# Tuning a minibinder against PqqA binding protein 1

The target is PqqA binding protein 1: MSFDRNQVPNWRPGYRFQYEPAQKGHVLLYPEGMIKLNDSASLIGGLIDGQRDVAAIISELEQQFPGVPEVADDIEQFMEVARAEHWIVLA

The starting minibinder is: SVEAGQLAYRAILFVAYVQDREAGEPSRYFSRGVRRFDRRVLRRLREAGVDPRDREAVLRFLREHLEEFLRIYREERRR

A model of the two together, with the target as the first chain:
């Protein structure tokens, strides 16, 4: 899918991205519950700040993990899933 | 280094795959070929007696066998 990388992801109001020692990983806290994130979702989710766009997030991870051609696709897939699950909004 | 970055990234994706299996959740972030890679990695870890839930042991094993895992990864991406 062609993804507009100029969109800026942000957590949906009331959602908080947070490390939870009891889960040994990151979670999303929201008014009605908690979502446990796997390690790949935690990696990408930790770069969501409501200010940088998807292109900048991709660049950040490509610099951290040079020589990994699937980084951009993985980030775009995460954004599509997170939007469909109503975790994030894209502006 | 490039190889270190590749290993670190692949280890994160593999651990996420194991986490999804343990939770009974489908993996939502992998192409069809990448999912086959994870199954081959899991089989290889079992043959070597490495606990796939032990993140540090998994990372160490992948590092020790980097060329093997990169070859498998490239093969499965082509499918």
């Amino acid at each position: 899918m062609s993804f507009d990388r100029n969109q800026v992801p942000n957590w949906r109001p009331g959602y908080r991205f947070q490390y939870e020692p009891a889960q040994k990983g990151h979670v999303l806290l929201y008014p009605e519950g908690m979502i446990k994130l796997n390690d790949s979702a935690s990696l990408i989710g930790g770069l969501i700040d409501g200010q940088r766009d998807v292109a900048a997030i991709i660049s950040e991870l490509e610099q951290q993990f040079p020589g990994v051609p699937e980084v951009a696709d993985d980030i775009e897939q995460f954004m599509e899933v997170a939007r469909a699950e109503h975790w994030i909004v894209l502006a | 280094s490039v190889e270190a970055g590749q290993l670190a990234y692949r280890a994160i994706l593999f651990v996420a795959y194991v986490q999804d299996r343990e939770a009974g959740e489908p993996s939502r972030y992998f192409s069809r070929g990448v999912r086959r890679f994870d199954r081959r990695v899991l089989r290889r870890l079992r043959e070597a007696g490495v606990d796939p839930r032990d993140r540090e042991a998994v990372l160490r094993f992948l590092r020790e066998h980097l060329e093997e895992f990169l070859r498998i990864y490239r093969e499965e991406r082509r499918r």

Every structure and every change in binding described here is a computational prediction, not a lab measurement.

## The first helix and the loop that follows it

The first candidate, R28L with Y73E, leaves the predicted stability of the complex about unchanged. In the binder's loop, L28 trades a salt bridge with target E85 for hydrophobic contact with target F78, V81 and W87. On helix 3, E73 puts a negative charge near target E70, while binder R77 gains a salt bridge to that same glutamate. Gains and costs may cancel, and the starting design remains the parent sequence, the one on which new candidates are built.

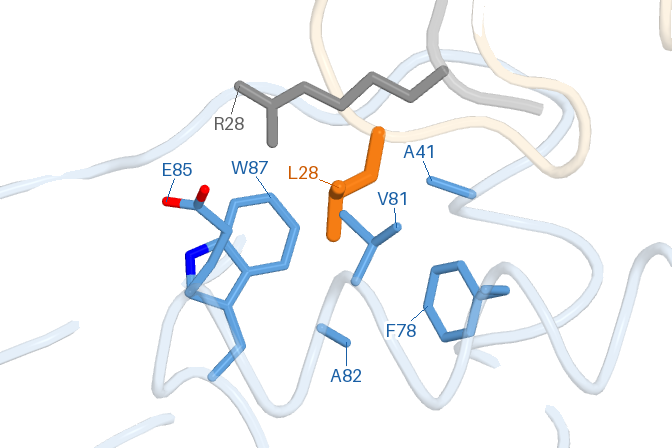
R28L near target F78, V81, E85 and W87, with the old binder laid onto the new pose, the old side chain gray, the new one orange and target residues blue. The close-ups each come from a single predicted structure, whose polar contacts are dashed; only those that persist from model to model count as bonds in the text.

The bottom line on Q19I with Y29W is much poorer predicted binding. In the parent sequence, Q19 on helix 1 hydrogen-bonds to the backbone and side chain of target D39, and loop residue Y29 rests against target A41 and V81. The candidate has no reliable binding pose. Isoleucine cannot make those hydrogen bonds and tryptophan needs more room, so either could be responsible.

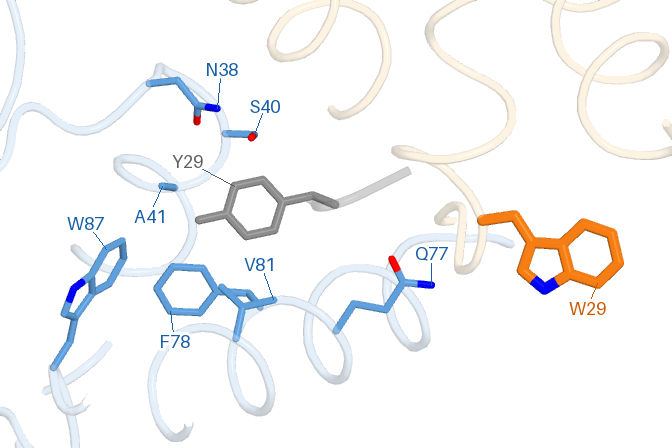
Y29W overlaid on the parent's pose, near target A41, F78, V81 and W87.

The predicted affinity of the A8I and D20I candidate comes out far behind the parent sequence's. On helix 1, A8 normally sits against target F65, and D20 hydrogen-bonds to target N38. With no trustworthy pose to inspect, crowding at the first site and a lost polar bond at the second are both plausible causes.

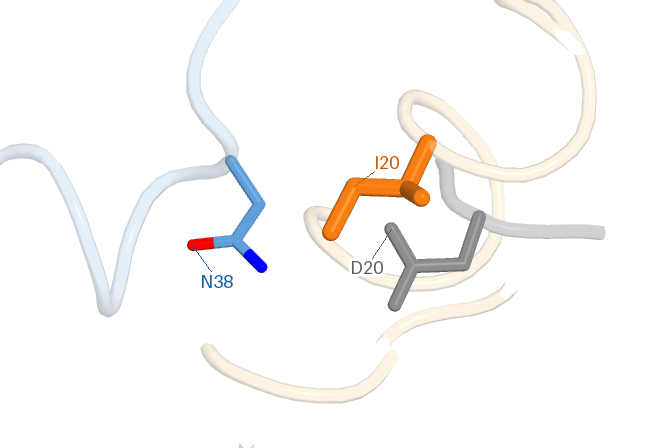
D20I beside target N38.

Swapped into the parent sequence, G5L alone severely impairs modelled binding. This helix 1 glycine only brushes target F65, P66 and V68, which might suggest a gap to fill. Yet with leucine the binder cannot be placed reliably. The absence of a side chain probably lets the helix approach the target closely.

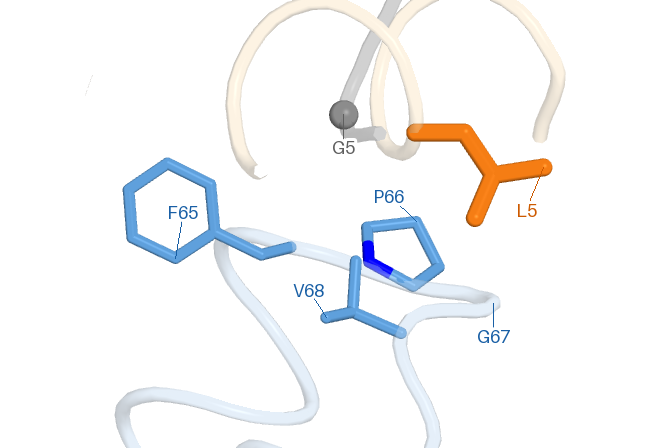
G5L overlaid on the parent's pose, with target F65, P66, G67 and V68.

For G5M with Y9W, the direction of predicted binding is downward. On helix 1, M5 lies against target F65 and P66, while W9 keeps the tyrosine's contacts with target F65, V68, E70 and V71, along with a hydrogen bond to target D74. Their neighbours lose out: binder Q6 drops its hydrogen bond to the target G67 backbone, R10 its salt bridge with target E70, and I12 its contact with target D39. The larger side chains may fit only by nudging the helix aside.

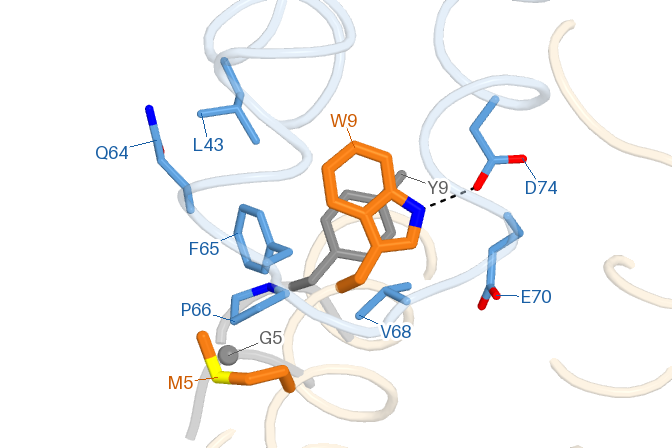
G5M and Y9W among target F65, P66, V68, E70 and D74.

Y9A with L13Y is predicted to destabilize the complex greatly, and no dependable pose emerges. Alanine removes both the ring that covers target F65, V68 and V71 and the hydroxyl that reaches target D74. A turn further along helix 1, tyrosine adds bulk where L13 only grazes target S40 and D74. Losing Y9 looks costly, but the two effects cannot be separated.

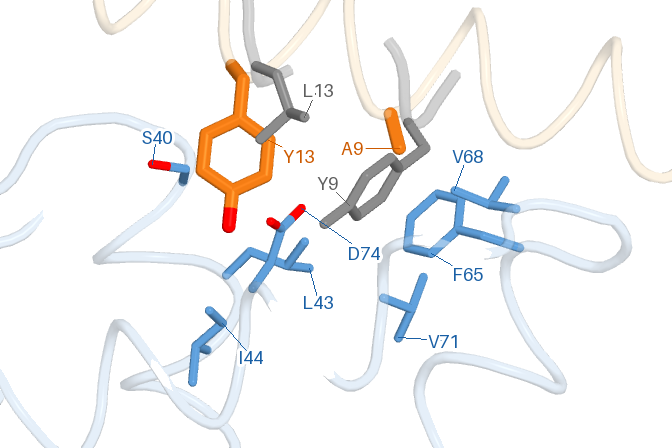
Y9A and L13Y overlaid on the parent's pose, near target S40, F65, V68, V71 and D74.

For A8E with I12E, the verdict is far poorer computed binding, with the binder's placement left uncertain. Both original helix 1 residues touch target F65, and I12 also meets target L43 and D39. Glutamates would press negative charge against a largely hydrophobic patch and close to an aspartate, a likely reason for the drop.

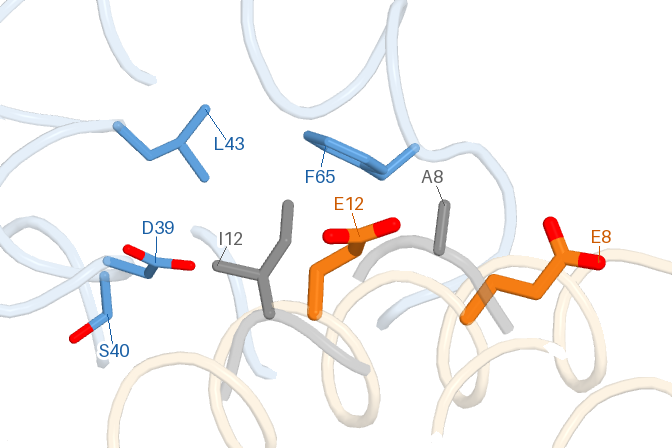
A8E and I12E overlaid on the parent's pose, facing target D39, S40, L43 and F65.

Set against the parent sequence, the G5Y, Y9I and Y29T candidate falls far behind in expected affinity. It finds no convincing pose, and each replacement could contribute. Helix 1 gains a ring at the close approach to target F65 and loses the tyrosine that bonds to target D74. In the loop, threonine may be too short to reach target A41 and V81.

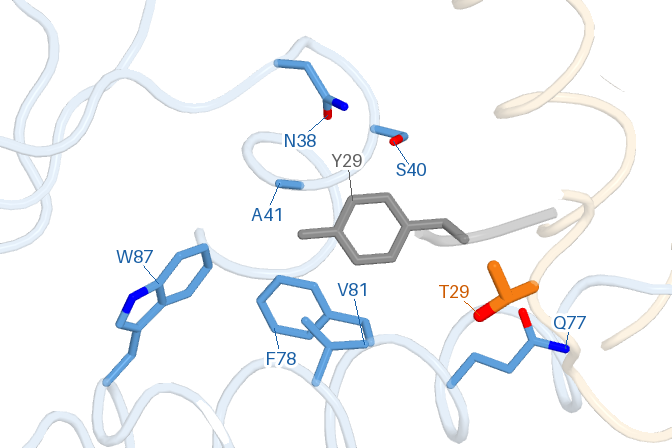
Y29T overlaid on the parent's pose, near target N38, A41, F78 and V81.

Introducing A16N and Y29W sharply impairs predicted binding and leaves the pose unresolved. A16 on helix 1 tucks against target N38 and S40, where asparagine may not fit. Tryptophan could also crowd the loop's contact with target A41 and V81, though it again arrives with a second replacement that could explain the loss.

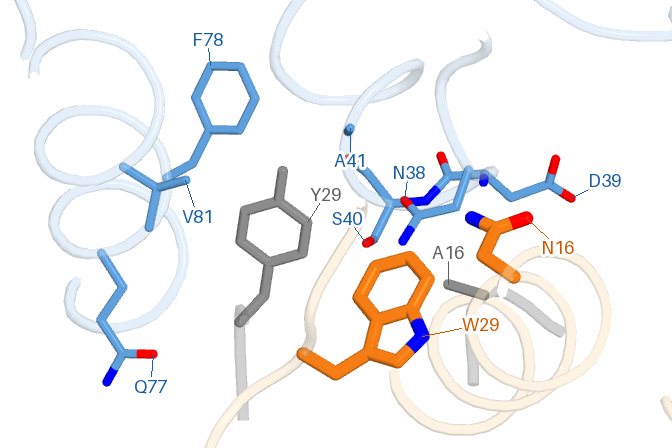
A16N and Y29W overlaid on the parent's pose, with target N38, S40, A41 and V81.

With V2E and Q19E, modelled binding heads steeply downward, and the complex has no well-defined arrangement. V2, at the start of helix 1, normally offers a nonpolar surface to target P66. At position 19, glutamate keeps glutamine's shape but turns a hydrogen-bond donor into a negative charge, which target D39 would probably repel. The starting design is still the parent sequence.

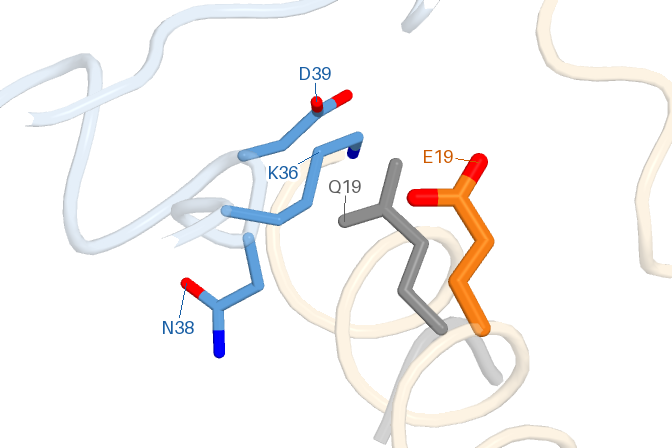
Q19E overlaid on the parent's pose, beside target K36, N38 and D39.

## Around target D39

R55K is predicted to stabilize the complex. On helix 3, lysine preserves arginine's salt bridge with target D39 and adds a hydrogen bond to the backbone of target K24. Binder Y29 also picks up contact with target N38. These additions plausibly explain the gain, and K55 joins the parent sequence.

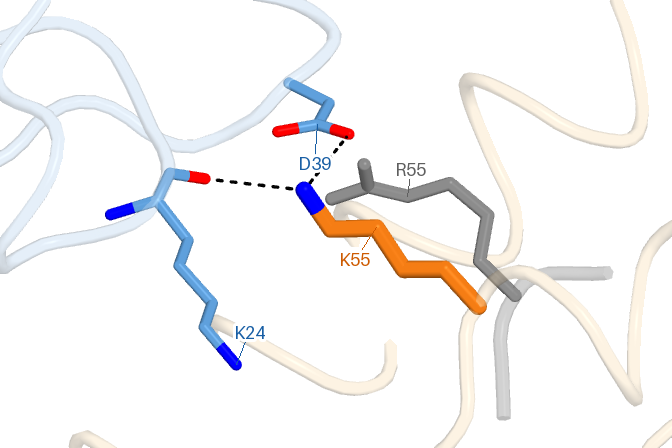
R55K with target K24 and D39.

The bottom line on V15M with R32H is improved predicted binding. M15 on helix 1 lies against target D39, as valine does. On helix 2, H32 gives up arginine's contact with target Q77 and finds no lasting partner, while binder K55 loses its bond to target K24. The contacts do not explain the improvement. Both replacements carry forward.

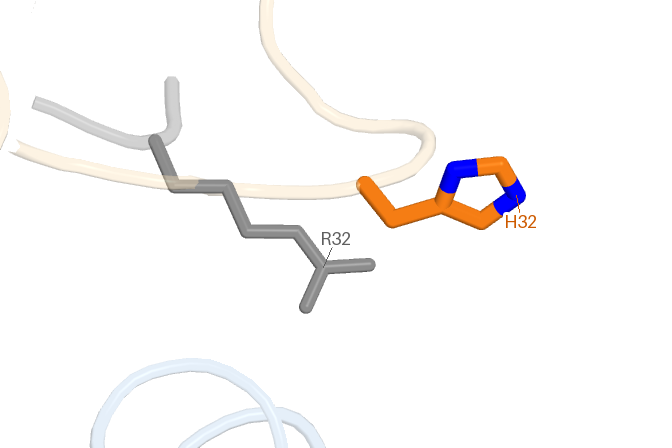
R32H, with the old binder laid onto the new pose and no target residue close enough to draw.

The computed affinity of the M15N, R28N and Y73H candidate comes out far behind that of the parent sequence. N15 still meets target D39, and loop position 28 stays in only glancing contact with the target. On helix 3, H73 loses the hydrogen bond that Y73 now makes to target E70, and binder R77 comes away from target P69. A looser helix 3 may contribute, though these modest changes hardly account for so large a drop.

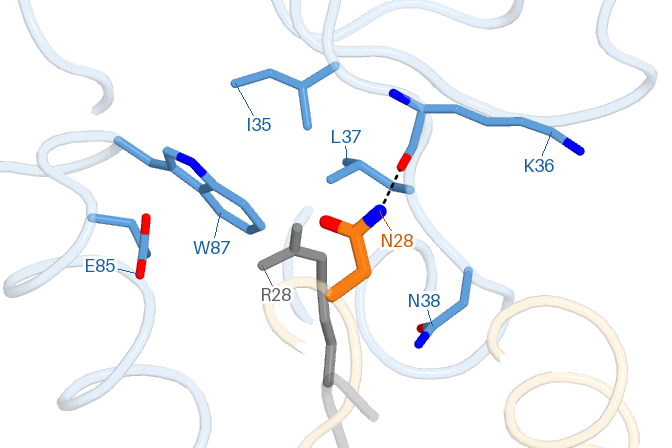
R28N near target I35, N38, E85 and W87.

## Along the helix 1 face and its flanks

Placed in the parent sequence, G5W greatly weakens predicted binding. Glycine skims target F65 and V68, whereas the tryptophan candidate has no credible pose. Like G5L, this replacement comes alone, strengthening the inference that space here is tight. Methionine's flexibility may be why the earlier M5 candidate still docks, though it too fares worse.

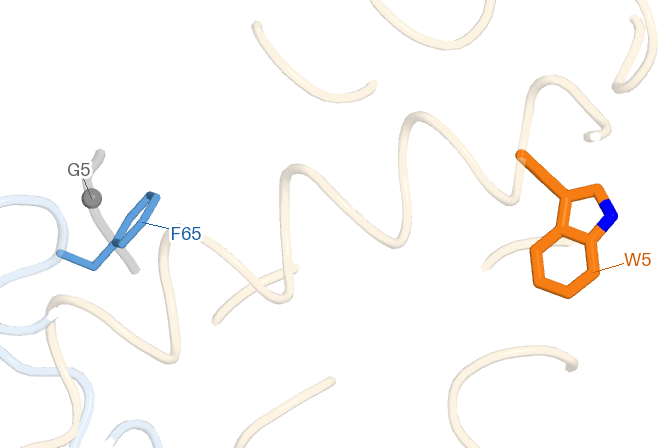
G5W overlaid on the parent's pose, next to target F65.

For A16R, R28V and F30H together, expected binding moves sharply downward, with no clear docking position. Loop residues R28 and F30 touch the target only lightly in the parent sequence, near target E85 and W87 and target D74 and Q77 respectively. A16 fits closely against target N38 and S40, so a long arginine there is a reasonable suspect, although the loop replacements could matter too.

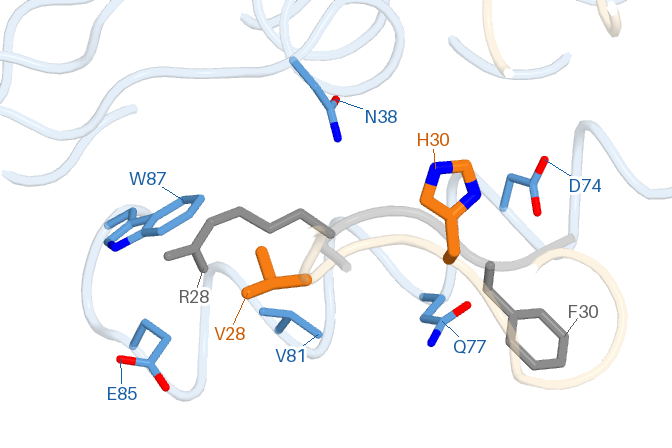
R28V and F30H with target D74, Q77, V81, E85 and W87.

The combination of R10L, A16G and K55R stabilizes the modelled complex. On helix 1, L10 gives up the salt bridge with target E70, and G16 only brushes target N38, D39 and S40. The restored R55 keeps the salt bridge with target D39.

Elsewhere, binder I12 gains a backbone hydrogen bond with target S40, R28 settles against target E85, and Y73 meets target V68. Binder A8 and I12 ease away from target F65, and Q6 packs less closely on target G67. Removing alanine's methyl group may let the helix settle toward target S40, but no single replacement can take the credit. All three enter the parent sequence.

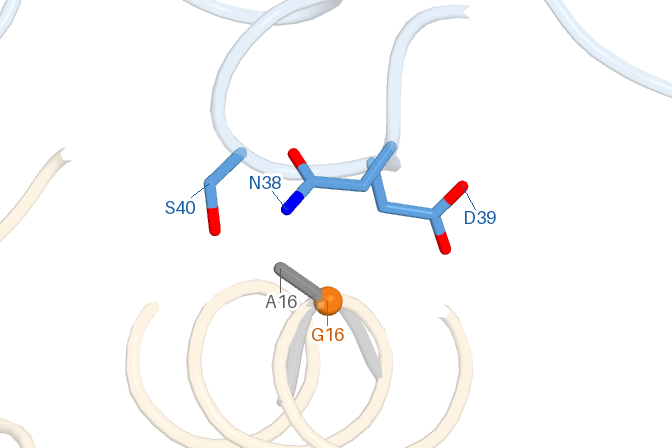
A16G beside target N38, D39 and S40.

## Near the target loop from F65 to E70

For D38N with R74E, the result is better predicted binding. Binder position 38, on helix 2, has no persistent target contact before or after. On helix 3, R74 rests on target P69, which E74 only grazes. Binder Q6 and I12 regain their contacts with target G67 and F65 respectively, while I12 loses its bond to target S40, R28 its packing on target E85, and Y29 its contact with target V81. This reshuffling offers no clear explanation for the gain. Both replacements are kept.

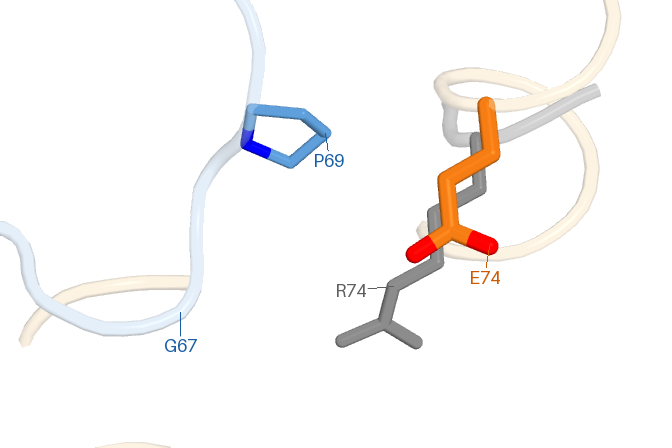
R74E near target G67 and P69.

The predicted affinity of the Y9R and Q19H candidate trails far behind the parent sequence's, and its pose cannot be pinned down. Arginine puts a charge where Y9 covers target F65, V68 and V71, and any attraction to target D74 apparently fails to rescue the candidate. Further along helix 1, histidine may not reproduce glutamine's hydrogen bonds to target D39. Neither replacement is kept.

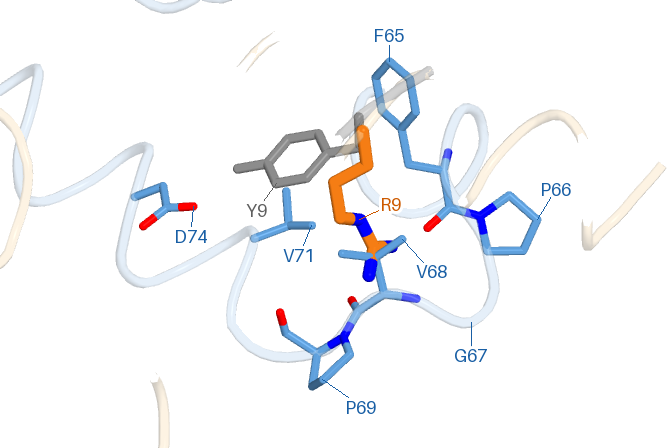
Y9R overlaid on the parent's pose, with target F65, V68, V71 and D74.

## The whole interface

The best design carries R10L, V15M, A16G, R32H, D38N and R74E, with position 55 back at arginine. It is predicted to bind far better than the starting design, and its interface is modelled with confidence.

Its sequence is: SVEAGQLAYLAILFMGYVQDREAGEPSRYFSHGVRRFNRRVLRRLREAGVDPRDREAVLRFLREHLEEFLRIYEEERRR

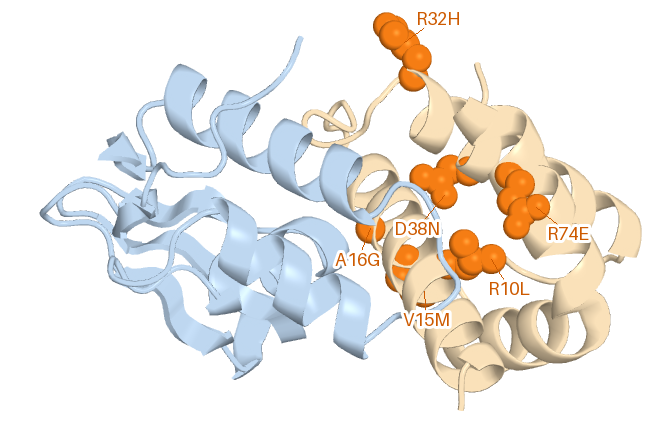
The whole final complex, with the target pale blue, the binder pale orange and side chains that differ from the start shown as orange spheres.

The predictions favor a binder whose first helix spans two kinds of surface. Against the hydrophobic patch of target L43, F65, V68 and V71, they favor a small A8, a nonpolar I12 and an aromatic Y9 that also hydrogen-bonds to target D74. Binder V2 and Q6 hold the edge at target P66 and G67. At the polar site of target N38 and D39, they favor a hydrogen-bond donor at binder position 19, an acceptor at 20 and a positive charge at 55, where both lysine and arginine appear in improved designs.

The flanks add support. Binder Y29 lays its ring against target N38, A41, F78 and W87, F30 meets target S40, and Y73 covers target V68 and P69. Binder R28 and R77 form salt bridges with target E85 and D74, although not every salt bridge is essential: the one from binder R10 disappears in an improved design.

The clearest thing to avoid is bulk at binder position 5, where glycine fares best. Candidates with several replacements also argue, less directly, against larger residues at 16, acids at 8 and 12, and replacing Y9, Q19 or Y29. Overall, the predictions favor keeping the main hydrophobic and hydrogen-bonding side chains, with very small residues where the helix passes closest to the target.